# The CDR3 and CDR2 interface of a nanobody against a PASTA domain-containing protein

## The starting footprint

The target was a PASTA domain-containing protein from Mycolicibacterium, and the chain used may be only one domain of it. PASTA domains are best known from bacterial proteins involved in cell-wall synthesis and its regulation. The binder was a nanobody, a single antibody domain that meets its target mainly through three loops, the CDRs. All structures and binding effects described here were computed from models, and none has been tested at the bench.

Target sequence: MLFAMPDITGMFWAEAEQVLGAAGWSGSVVKEPDVAAGEYSANQIAFQSPAPGQPVEATTKITVRFAQ

Starting nanobody sequence: QVQLQESGGGLVQAGGSLRLSCAASGHGFSSYSMGWFRQAPGKEREFVGAIIGNGRFTSYADSVKDRFTISRDNAKNTVYLEMNNLKPEDTAVYYCAADRLPDIIMLDPEAYDYWGQGTQVTVSS

A model of the two together, with the target as the first chain:
Amino acid sequence: MLFAMPDITGMFWAEAEQVLGAAGWSGSVVKEPDVAAGEYSANQIAFQSPAPGQPVEATTKITVRFAQ
Amino acid sequence: QVQLQESGGGLVQAGGSLRLSCAASGHGFSSYSMGWFRQAPGKEREFVGAIIGNGRFTSYADSVKDRFTISRDNAKNTVYLEMNNLKPEDTAVYYCAADRLPDIIMLDPEAYDYWGQGTQVTVSS
Repeated sequence: MLFAMPDITGMFWAEAEQVLGAAGWSGSVVKEPDVAAGEYSANQIAFQSPAPGQPVEATTKITVRFAQ
Repeated sequence: QVQLQESGGGLVQAGGSLRLSCAASGHGFSSYSMGWFRQAPGKEREFVGAIIGNGRFTSYADSVKDRFTISRDNAKNTVYLEMNNLKPEDTAVYYCAADRLPDIIMLDPEAYDYWGQGTQVTVSS
């Protein structure tokens, strides 16, 4: 099944993983280098790929960058 | 369990606007993601858009993006589809649907647990 990629920015990974898992996601996660916090707190997700709203499936690879 | 009733369908000229409502009866409306689907004659039901339970995230099919807006009023147990700049290709039966995953928008109609009976929207040239 396909689901729309949620907006996981501002979440900690544990919360994001729960949301994605509830939709049936079991793919891999790739962590890219951290970014300046900006509006986020340290260790919150500051960047995601795929972007919110993009169709994703159970095996879609998800890329995140955390706030410093 | 939830029961869904669409209203607001009708005949409208191209370029016009129409607002559909979907009233939910039952318990726990805010625990459902709400979707709009449509089906034209001879075609499969297609995703139009949806809104998560707390109303903070929406997603739309590309064909309706920037013309259609989904909102919900959890105090009134109602979800809305505001359709602007309507085109003849928007002609279809529009269905409201509810999914028990409140934080995710599923794109496949098979993921939705509860369905309304549909309301006809006809856009004339």

Residues were numbered sequentially along each chain, not by an antibody scheme.

The starting design was modelled against three neighbouring parts of the target: the N-terminal segment from Met1 to Asp7, a helix presenting Val19, Ala22 and Ala23, and the stretch from Pro52 to Pro55. CDR3 supplied most of the contacts. Its Leu101 lay against Ala22, and Ile104 sat among Phe3, Pro6, Val19 and Ala23. Ile105 and Leu107 formed backbone-to-backbone hydrogen bonds with Ala4 and Leu2, while their side chains added nonpolar contacts. Met106 covered Met1 and Phe3, and Asp108 and Ala111 both met Met1. The Asp108 side chain also hydrogen-bonded to the backbone of Leu2. From CDR2, Phe57 rested on Pro6 and Pro52.

Each mutant was built on the running best, which at first was this starting design. A mutant replaced it only when predicted to bind better.

## The CDR2 edge and the end of CDR3

With S59Y/E110T, the overall complex was predicted to be more loosely bound. In the running best, the binder's Ser59 only grazed Ala4 and Gly53 of the target, and Glu110 made similarly slight contact with Met1. The mutant could not be placed reliably, so its new contacts are unknown. Tyrosine is much bulkier than serine and may have been hard to fit beside Ala4 and Gly53, but the two changes were not separated.

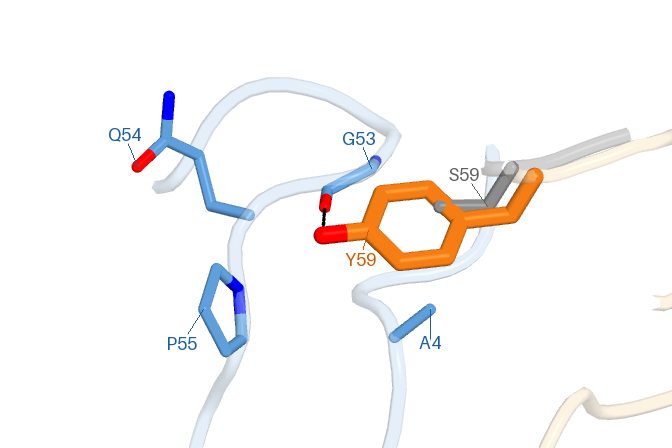
Close-up of S59Y/E110T at position 59, with the old side chain in gray, the new one in orange and the target's Ala4, Gly53, Gln54 and Pro55 in blue. These views use one predicted model apiece and draw its polar contacts as dashes; the discussion ignores those that don't recur across predictions.

## The central strand-like stretch of CDR3

With I105F/L107F, the binder was predicted to hold the target much less firmly. Ile105 had lain on the target's Ala4, and Leu107 had packed among Leu2, Phe3 and Pro55, each also held by a backbone hydrogen bond. No dependable arrangement emerged for the mutant. Two larger aromatic rings probably suited these sites poorly, though the pair does not show which change cost more.

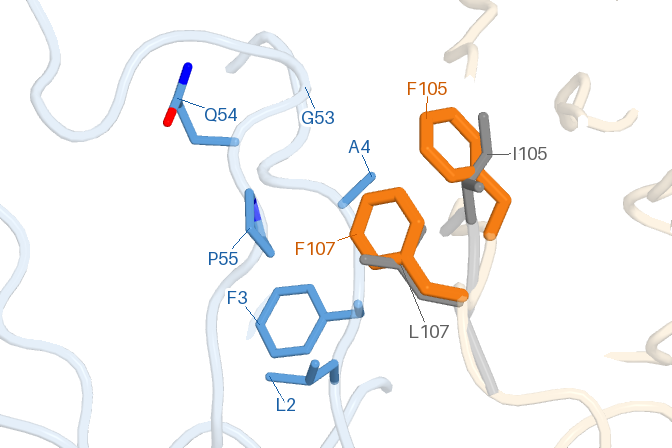
Close-up of I105F/L107F laid onto the earlier design's pose, with the target's Leu2, Phe3, Ala4, Gly53, Gln54 and Pro55.

L101V was scored next, and the predicted verdict was a loss. Leu101 had covered Ala22 on the target helix. Valine is also nonpolar but smaller, so it may have covered that alanine less well. The model gave no trustworthy position for the mutant, which leaves this as an inference from size alone.

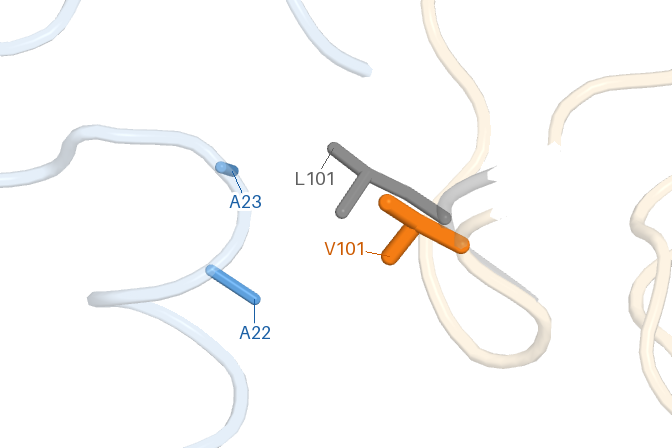
Close-up of L101V, with the target's Ala22 and Ala23.

After M106I/D108L, the binder likely bound much more loosely. Met106 had packed against Met1 and Phe3. Asp108 had touched Met1 and used its side chain to hydrogen-bond with the backbone of Leu2. Leucine cannot make a side-chain hydrogen bond, so the loss of that bond is a reasonable partial explanation. The share owed to isoleucine at position 106 cannot be told apart, and the mutant's own contacts were not resolved.

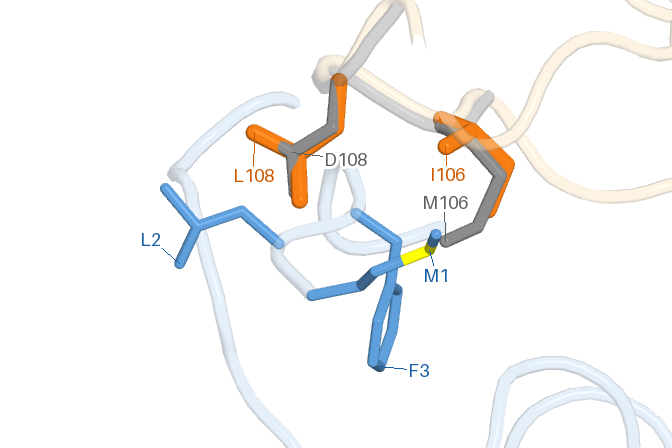
Close-up of M106I/D108L laid onto the earlier design's pose, with the target's Met1, Leu2 and Phe3.

When I105F/E110I was introduced into the running best, still the starting design, predicted binding to the target was greatly weakened. Ile105 had paired with Ala4 through its backbone and covered it with its side chain, whereas Glu110 had made only marginal contact with Met1. The larger phenylalanine may have disturbed the closer of these two contacts. That remains tentative, because both residues changed and the resulting interface was uncertain.

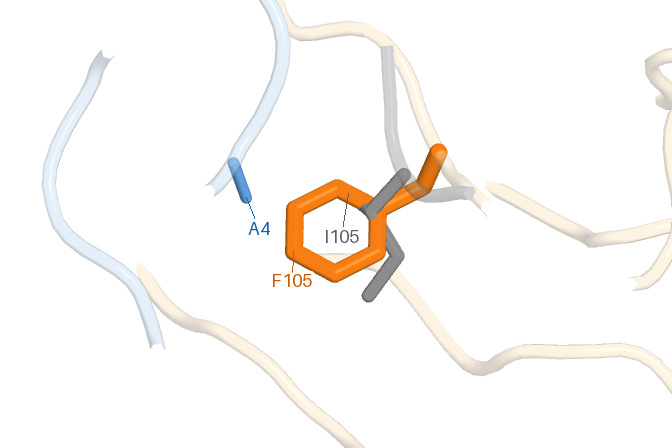
Close-up of I105F from the I105F/E110I mutant, laid onto the earlier design's pose, with the target's Ala4.

Our model estimated that M106E diminished binding. This single change replaced a nonpolar side chain that had lain on Met1 and Phe3. Glutamate carries a negative charge, which is poorly matched to those two nonpolar target residues, and this probably accounts for the loss. The mutant's interface could not be assigned with confidence.

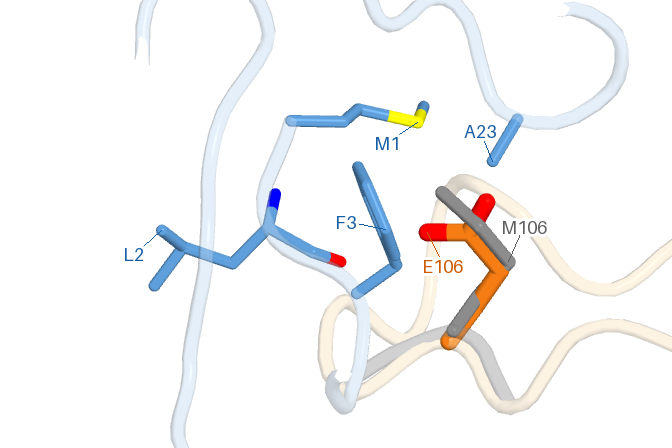
Close-up of M106E laid onto the earlier design's pose, with the target's Met1, Leu2, Phe3 and Ala23.

## The CDR2 aromatic beside the prolines

With F57I, the overall complex seemed far more loosely bound in the prediction. Phe57 of the binder had rested on Pro6 and Pro52 of the target. Isoleucine kept the nonpolar character but lost the flat aromatic ring, a type of side chain that often packs well on proline. Since this was the only change, the predicted loss belongs to position 57, although no reliable new contacts were available to show how it arose.

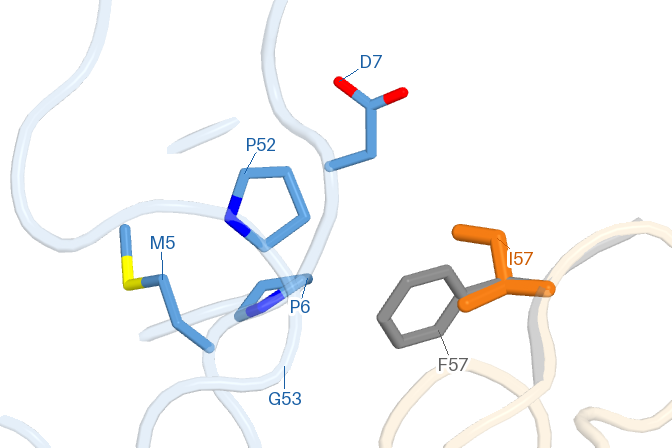
Close-up of F57I laid onto the earlier design's pose, with the target's Met5, Pro6, Asp7, Pro52 and Gly53.

## The base and crest of CDR3

With D99S, the binder was predicted to hold the target much more firmly, and this mutant became the running best. Neither Asp99 nor Ser99 kept a steady contact with the target. The visible difference lay elsewhere in the same loop, where the binder's Asp103 now packed on Val19. Serine removed a negative charge and may have altered the loop indirectly, but the contacts do not explain so large a gain.

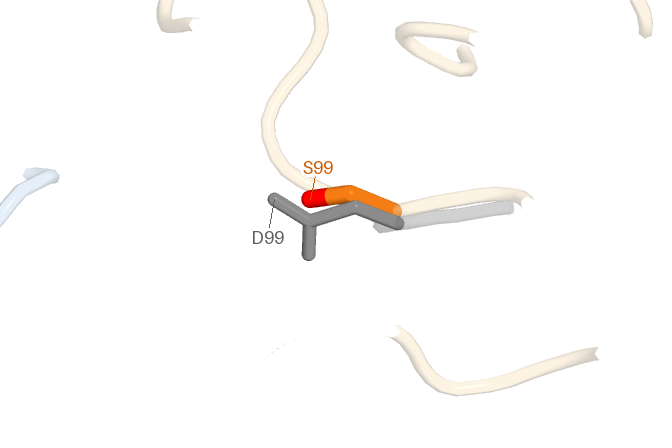
Close-up of D99S, where no target residue is close enough to be drawn.

M106W/P109E was scored on the D99S background, with a predicted verdict of gain, and it was carried forward. Met106 now covered Met1, Phe3 and Ala23 of the target. Trp106 kept all of these and added Leu2. Asp108 packed on Met1, while Ile104 gave up Pro6. Tryptophan's larger nonpolar surface plausibly helped. Residue 109 had no steady target contact before or after, so any contribution from glutamate there is unclear.

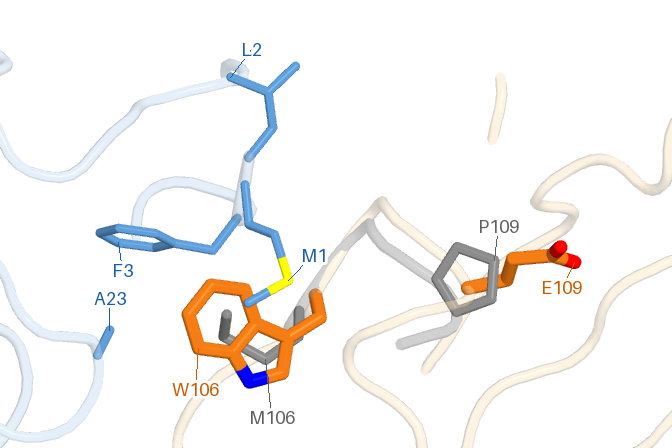
Close-up of M106W/P109E, with the target's Met1, Leu2, Phe3 and Ala23.

## The helix-facing arm of CDR3

After L101P/I105T, the binder likely bound much more loosely. Leu101 had packed on Ala22, and Ile105 had both packed on Ala4 and bonded to it through the backbone. Threonine is smaller and more polar than isoleucine, while proline is conformationally restricted, so either change could have hurt. The mutant's placement was too uncertain to decide between them.

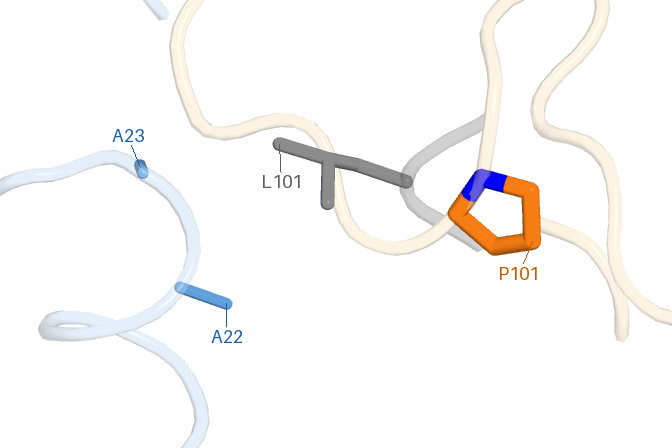
Close-up of L101P from the L101P/I105T mutant, laid onto the earlier design's pose, with the target's Ala22 and Ala23.

When L101V/D103E was introduced into the running best, predicted binding to the target was improved, and the pair was retained. Val101 kept the contact with Ala22 that Leu101 had made. At position 103, aspartate had touched Val19, whereas the longer glutamate lay on Ala22. Ile104 also reached Ala22 and Phe57 gained Met5, while Trp106 lost Leu2.

L101V alone had been predicted to weaken the starting design. Its presence here may have been helped by Glu103 or by the earlier changes, and the combined result cannot separate these possibilities.

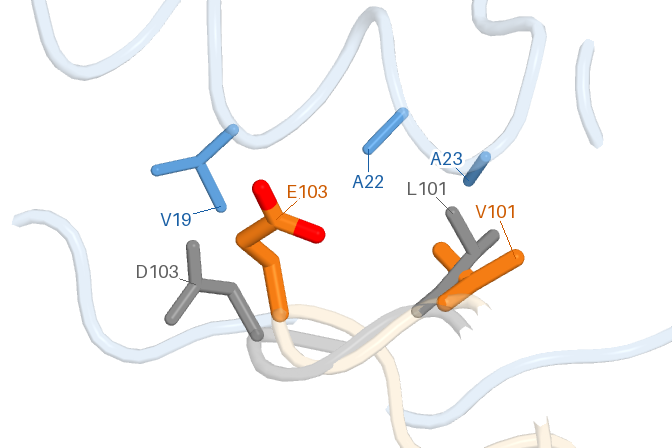
Close-up of L101V/D103E, with the target's Val19, Ala22 and Ala23.

## The Leu107 site and its neighbour Trp106

Our model estimated that L107T greatly diminished binding. Leu107 had packed on Leu2, Phe3 and Pro55 while its backbone bonded to Leu2. Threonine has a smaller, partly polar side chain and probably filled this nonpolar site less well. As a single change it tied the predicted loss to position 107, even though the new contacts were not reliably modelled.

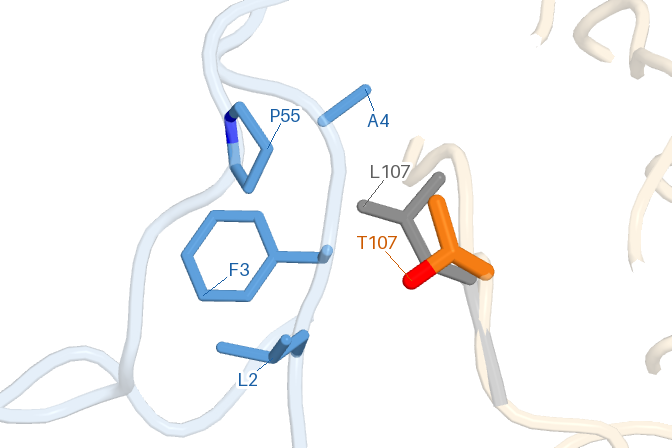
Close-up of L107T laid onto the earlier design's pose, with the target's Leu2, Phe3, Ala4 and Pro55.

With W106M, the overall complex was predicted to be much more loosely bound. Methionine still touched Met1, Phe3 and Ala23, the same residues tryptophan had met. Around it, Ile104 regained Pro6 and Leu107 gained Ala4, but Phe57 lost Met5, Ile104 lost Ala22, and Glu103 moved from Ala22 to Val19. Tryptophan's greater aromatic surface is a likely reason for its advantage, although the list of contacted residues alone does not explain the size of the drop. The running best therefore kept Trp106.

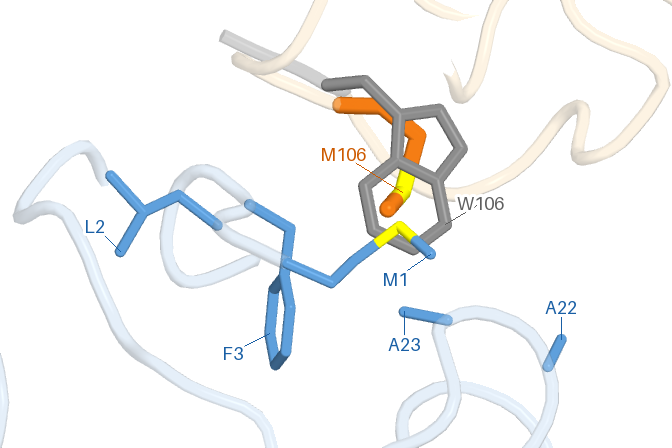
Close-up of W106M, with the target's Met1, Leu2, Phe3, Ala22 and Ala23.

## The outer loop and the central stretch together

With F57W/I105L, the binder was predicted to hold the target much less firmly. Phe57 had by then packed on Met5, Pro6, Asp7 and Pro52. Trp57 kept only Pro6 and Asp7. Leu105 preserved both the backbone hydrogen bond and the packing on Ala4. The lost contacts thus lay at position 57, where the larger tryptophan may have fitted less well, but a subtler cost from leucine cannot be excluded.

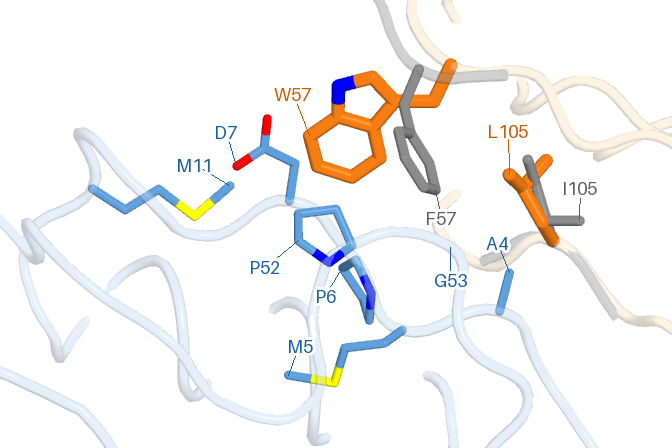
Close-up of F57W/I105L, with the target's Ala4, Met5, Pro6, Asp7, Met11, Pro52 and Gly53.

L107N/D108E was scored on the same running best. The predicted verdict was a large loss. Leu107 had occupied the nonpolar site formed by Leu2, Phe3 and Pro55, and Asp108 had met Met1 and bonded through its side chain to the backbone of Leu2. Asparagine's polar side chain was probably a poor match for the first site. Glutamate kept the charge of aspartate but was longer, and its separate effect is unknown because the mutant had no dependable pose.

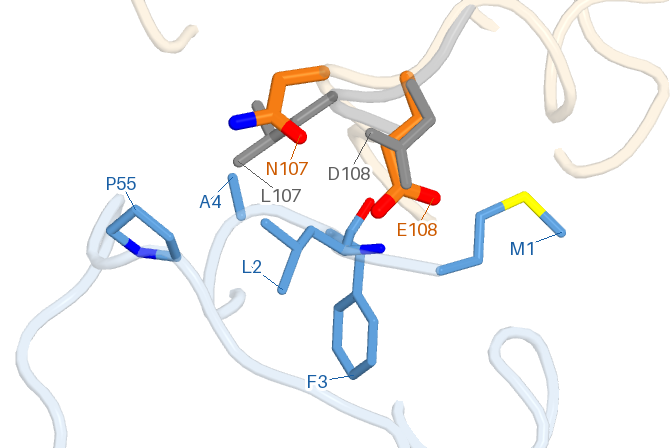
Close-up of L107N/D108E laid onto the earlier design's pose, with the target's Met1, Leu2, Phe3, Ala4 and Pro55.

After L107G, the binder likely bound much more loosely. Glycine has no side chain beyond a hydrogen atom, so it could not replace leucine's packing on Leu2, Phe3 and Pro55. That missing nonpolar bulk is the probable cause of the loss. Whether the backbone bond to Leu2 survived could not be judged from the uncertain model.

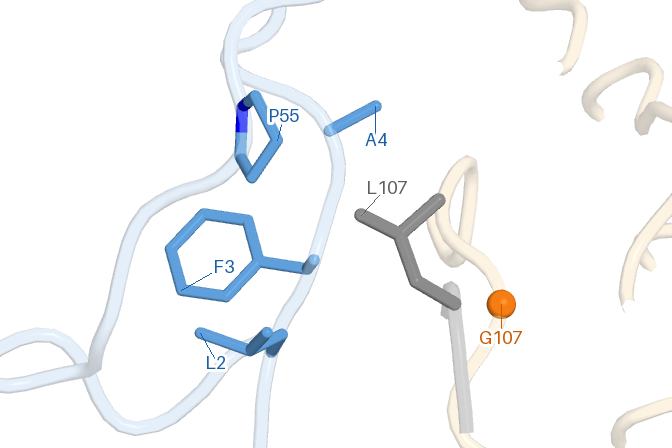
Close-up of L107G laid onto the earlier design's pose, with the target's Leu2, Phe3, Ala4 and Pro55.

When E103F/W106L was introduced into the running best, predicted binding to the target was greatly weakened. Glu103 had lain on Ala22, and Trp106 had covered Met1, Phe3 and Ala23. Leucine is nonpolar but offers less surface than tryptophan and no aromatic ring, which may explain part of the loss. The effect of phenylalanine at position 103 was not isolated, and no secure contacts were found for either new residue.

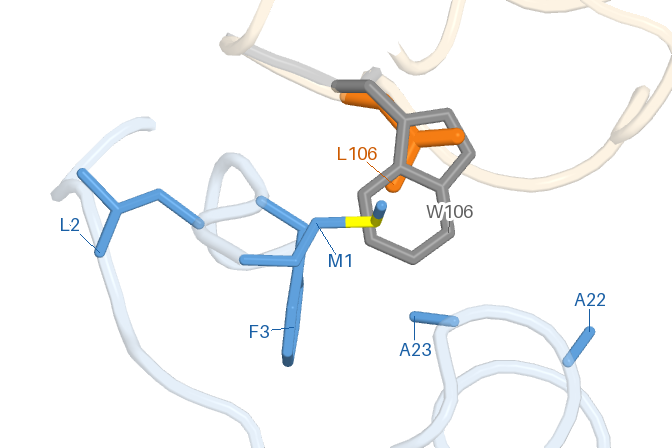
Close-up of W106L from the E103F/W106L mutant, with the target's Met1, Leu2, Phe3, Ala22 and Ala23.

Our model estimated that F57Y/V101D greatly diminished binding. Tyr57 gained side-chain hydrogen bonds to the backbones of Met5 and Gly53 and still packed on Pro6 and Asp7, but Phe57's packing on Met5 and Pro52 was lost. Val101 had touched Ala22, while Asp101 held no steady contact. Glu103 also left Ala22, and Ile104 left Val19, though Trp106 gained Leu2. A charged aspartate was probably ill-suited to the nonpolar helix face, yet the two changes cannot be weighed separately.

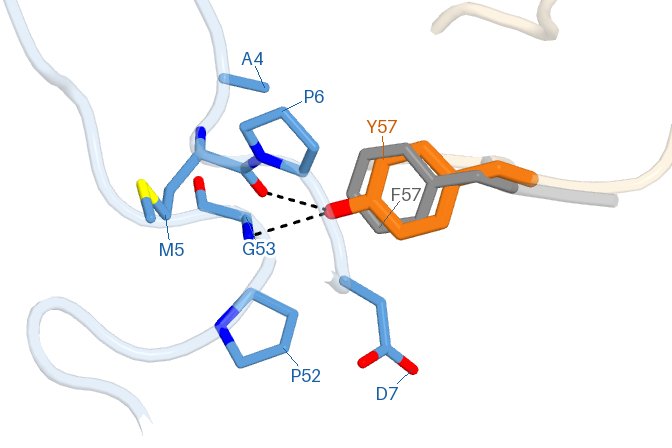
Close-up of F57Y from the F57Y/V101D mutant, with the target's Ala4, Met5, Pro6, Asp7, Pro52 and Gly53.

With I105Q/L107F, the overall complex seemed much more loosely bound in the prediction. Ile105 had packed on Ala4 and Leu107 on Leu2, Phe3 and Pro55, each with its backbone hydrogen bond. Glutamine brought polarity to the first site and phenylalanine a bulkier ring to the second, so both may have contributed. The new arrangement was not resolved well enough to divide the loss.

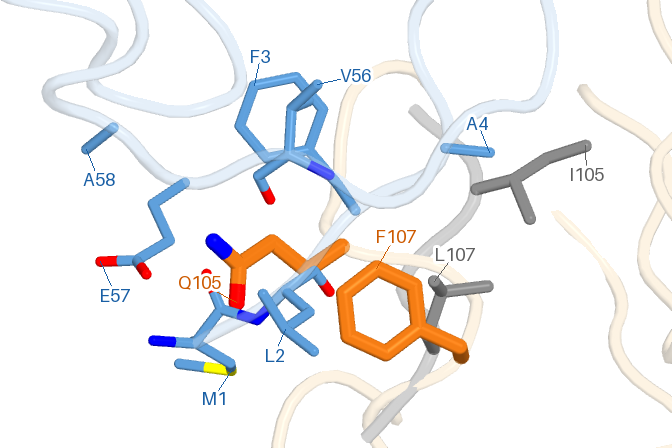
Close-up of I105Q/L107F laid onto the earlier design's pose, with the target's Met1, Leu2, Phe3, Ala4, Val56, Glu57 and Ala58.

## The final complex

The overall best was the mutant that had gained L101V/D103E on top of D99S and M106W/P109E. It was predicted to bind far better than the starting design, with a confidently modelled interface.

Final nanobody sequence: QVQLQESGGGLVQAGGSLRLSCAASGHGFSSYSMGWFRQAPGKEREFVGAIIGNGRFTSYADSVKDRFTISRDNAKNTVYLEMNNLKPEDTAVYYCAASRVPEIIWLDEEAYDYWGQGTQVTVSS

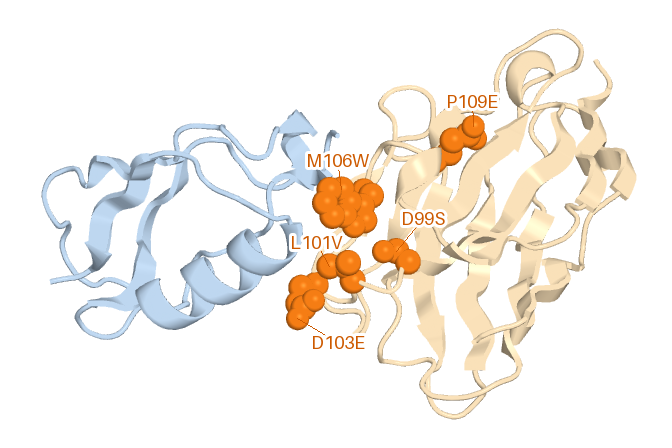
The whole final complex, with the target in pale blue, the binder in pale orange and the side chains that differ from the start as orange spheres.

## What this target wants from a binder

The predictions favored a mostly nonpolar CDR3 laid along the target's N-terminal segment and helix, with an aromatic residue from CDR2 at the side. Position 107 gave the most consistent lesson. Leucine suited the site formed by Leu2, Phe3 and Pro55, and threonine and glycine each lost heavily as single changes. Asparagine and phenylalanine also appeared only in losing mutants, but always with a partner.

At position 106, the predictions favored a large aromatic side chain over Met1, Phe3 and Ala23. Reverting tryptophan to methionine was costly on its own, and glutamate was unfavorable in the starting design. At position 57, phenylalanine was preferred beside Met5, Pro6, Asp7 and Pro52. Isoleucine failed alone, while tryptophan and tyrosine failed in pairs, so the verdict on those two is less certain.

Ile105 is best kept for its place on Ala4, although its replacements were never tested alone. Asp108 likewise merits keeping for its side-chain bond to Leu2's backbone. Near Ala22, a compact nonpolar residue at 101 worked together with glutamate at 103, but valine's value seemed to depend on its surroundings. Serine at 99 was strongly favored without direct contact, a reminder that a loop residue can matter for reasons the interface does not show. The main things to avoid are charge or polarity in the nonpolar sites and the loss of side-chain bulk at 106 and 107.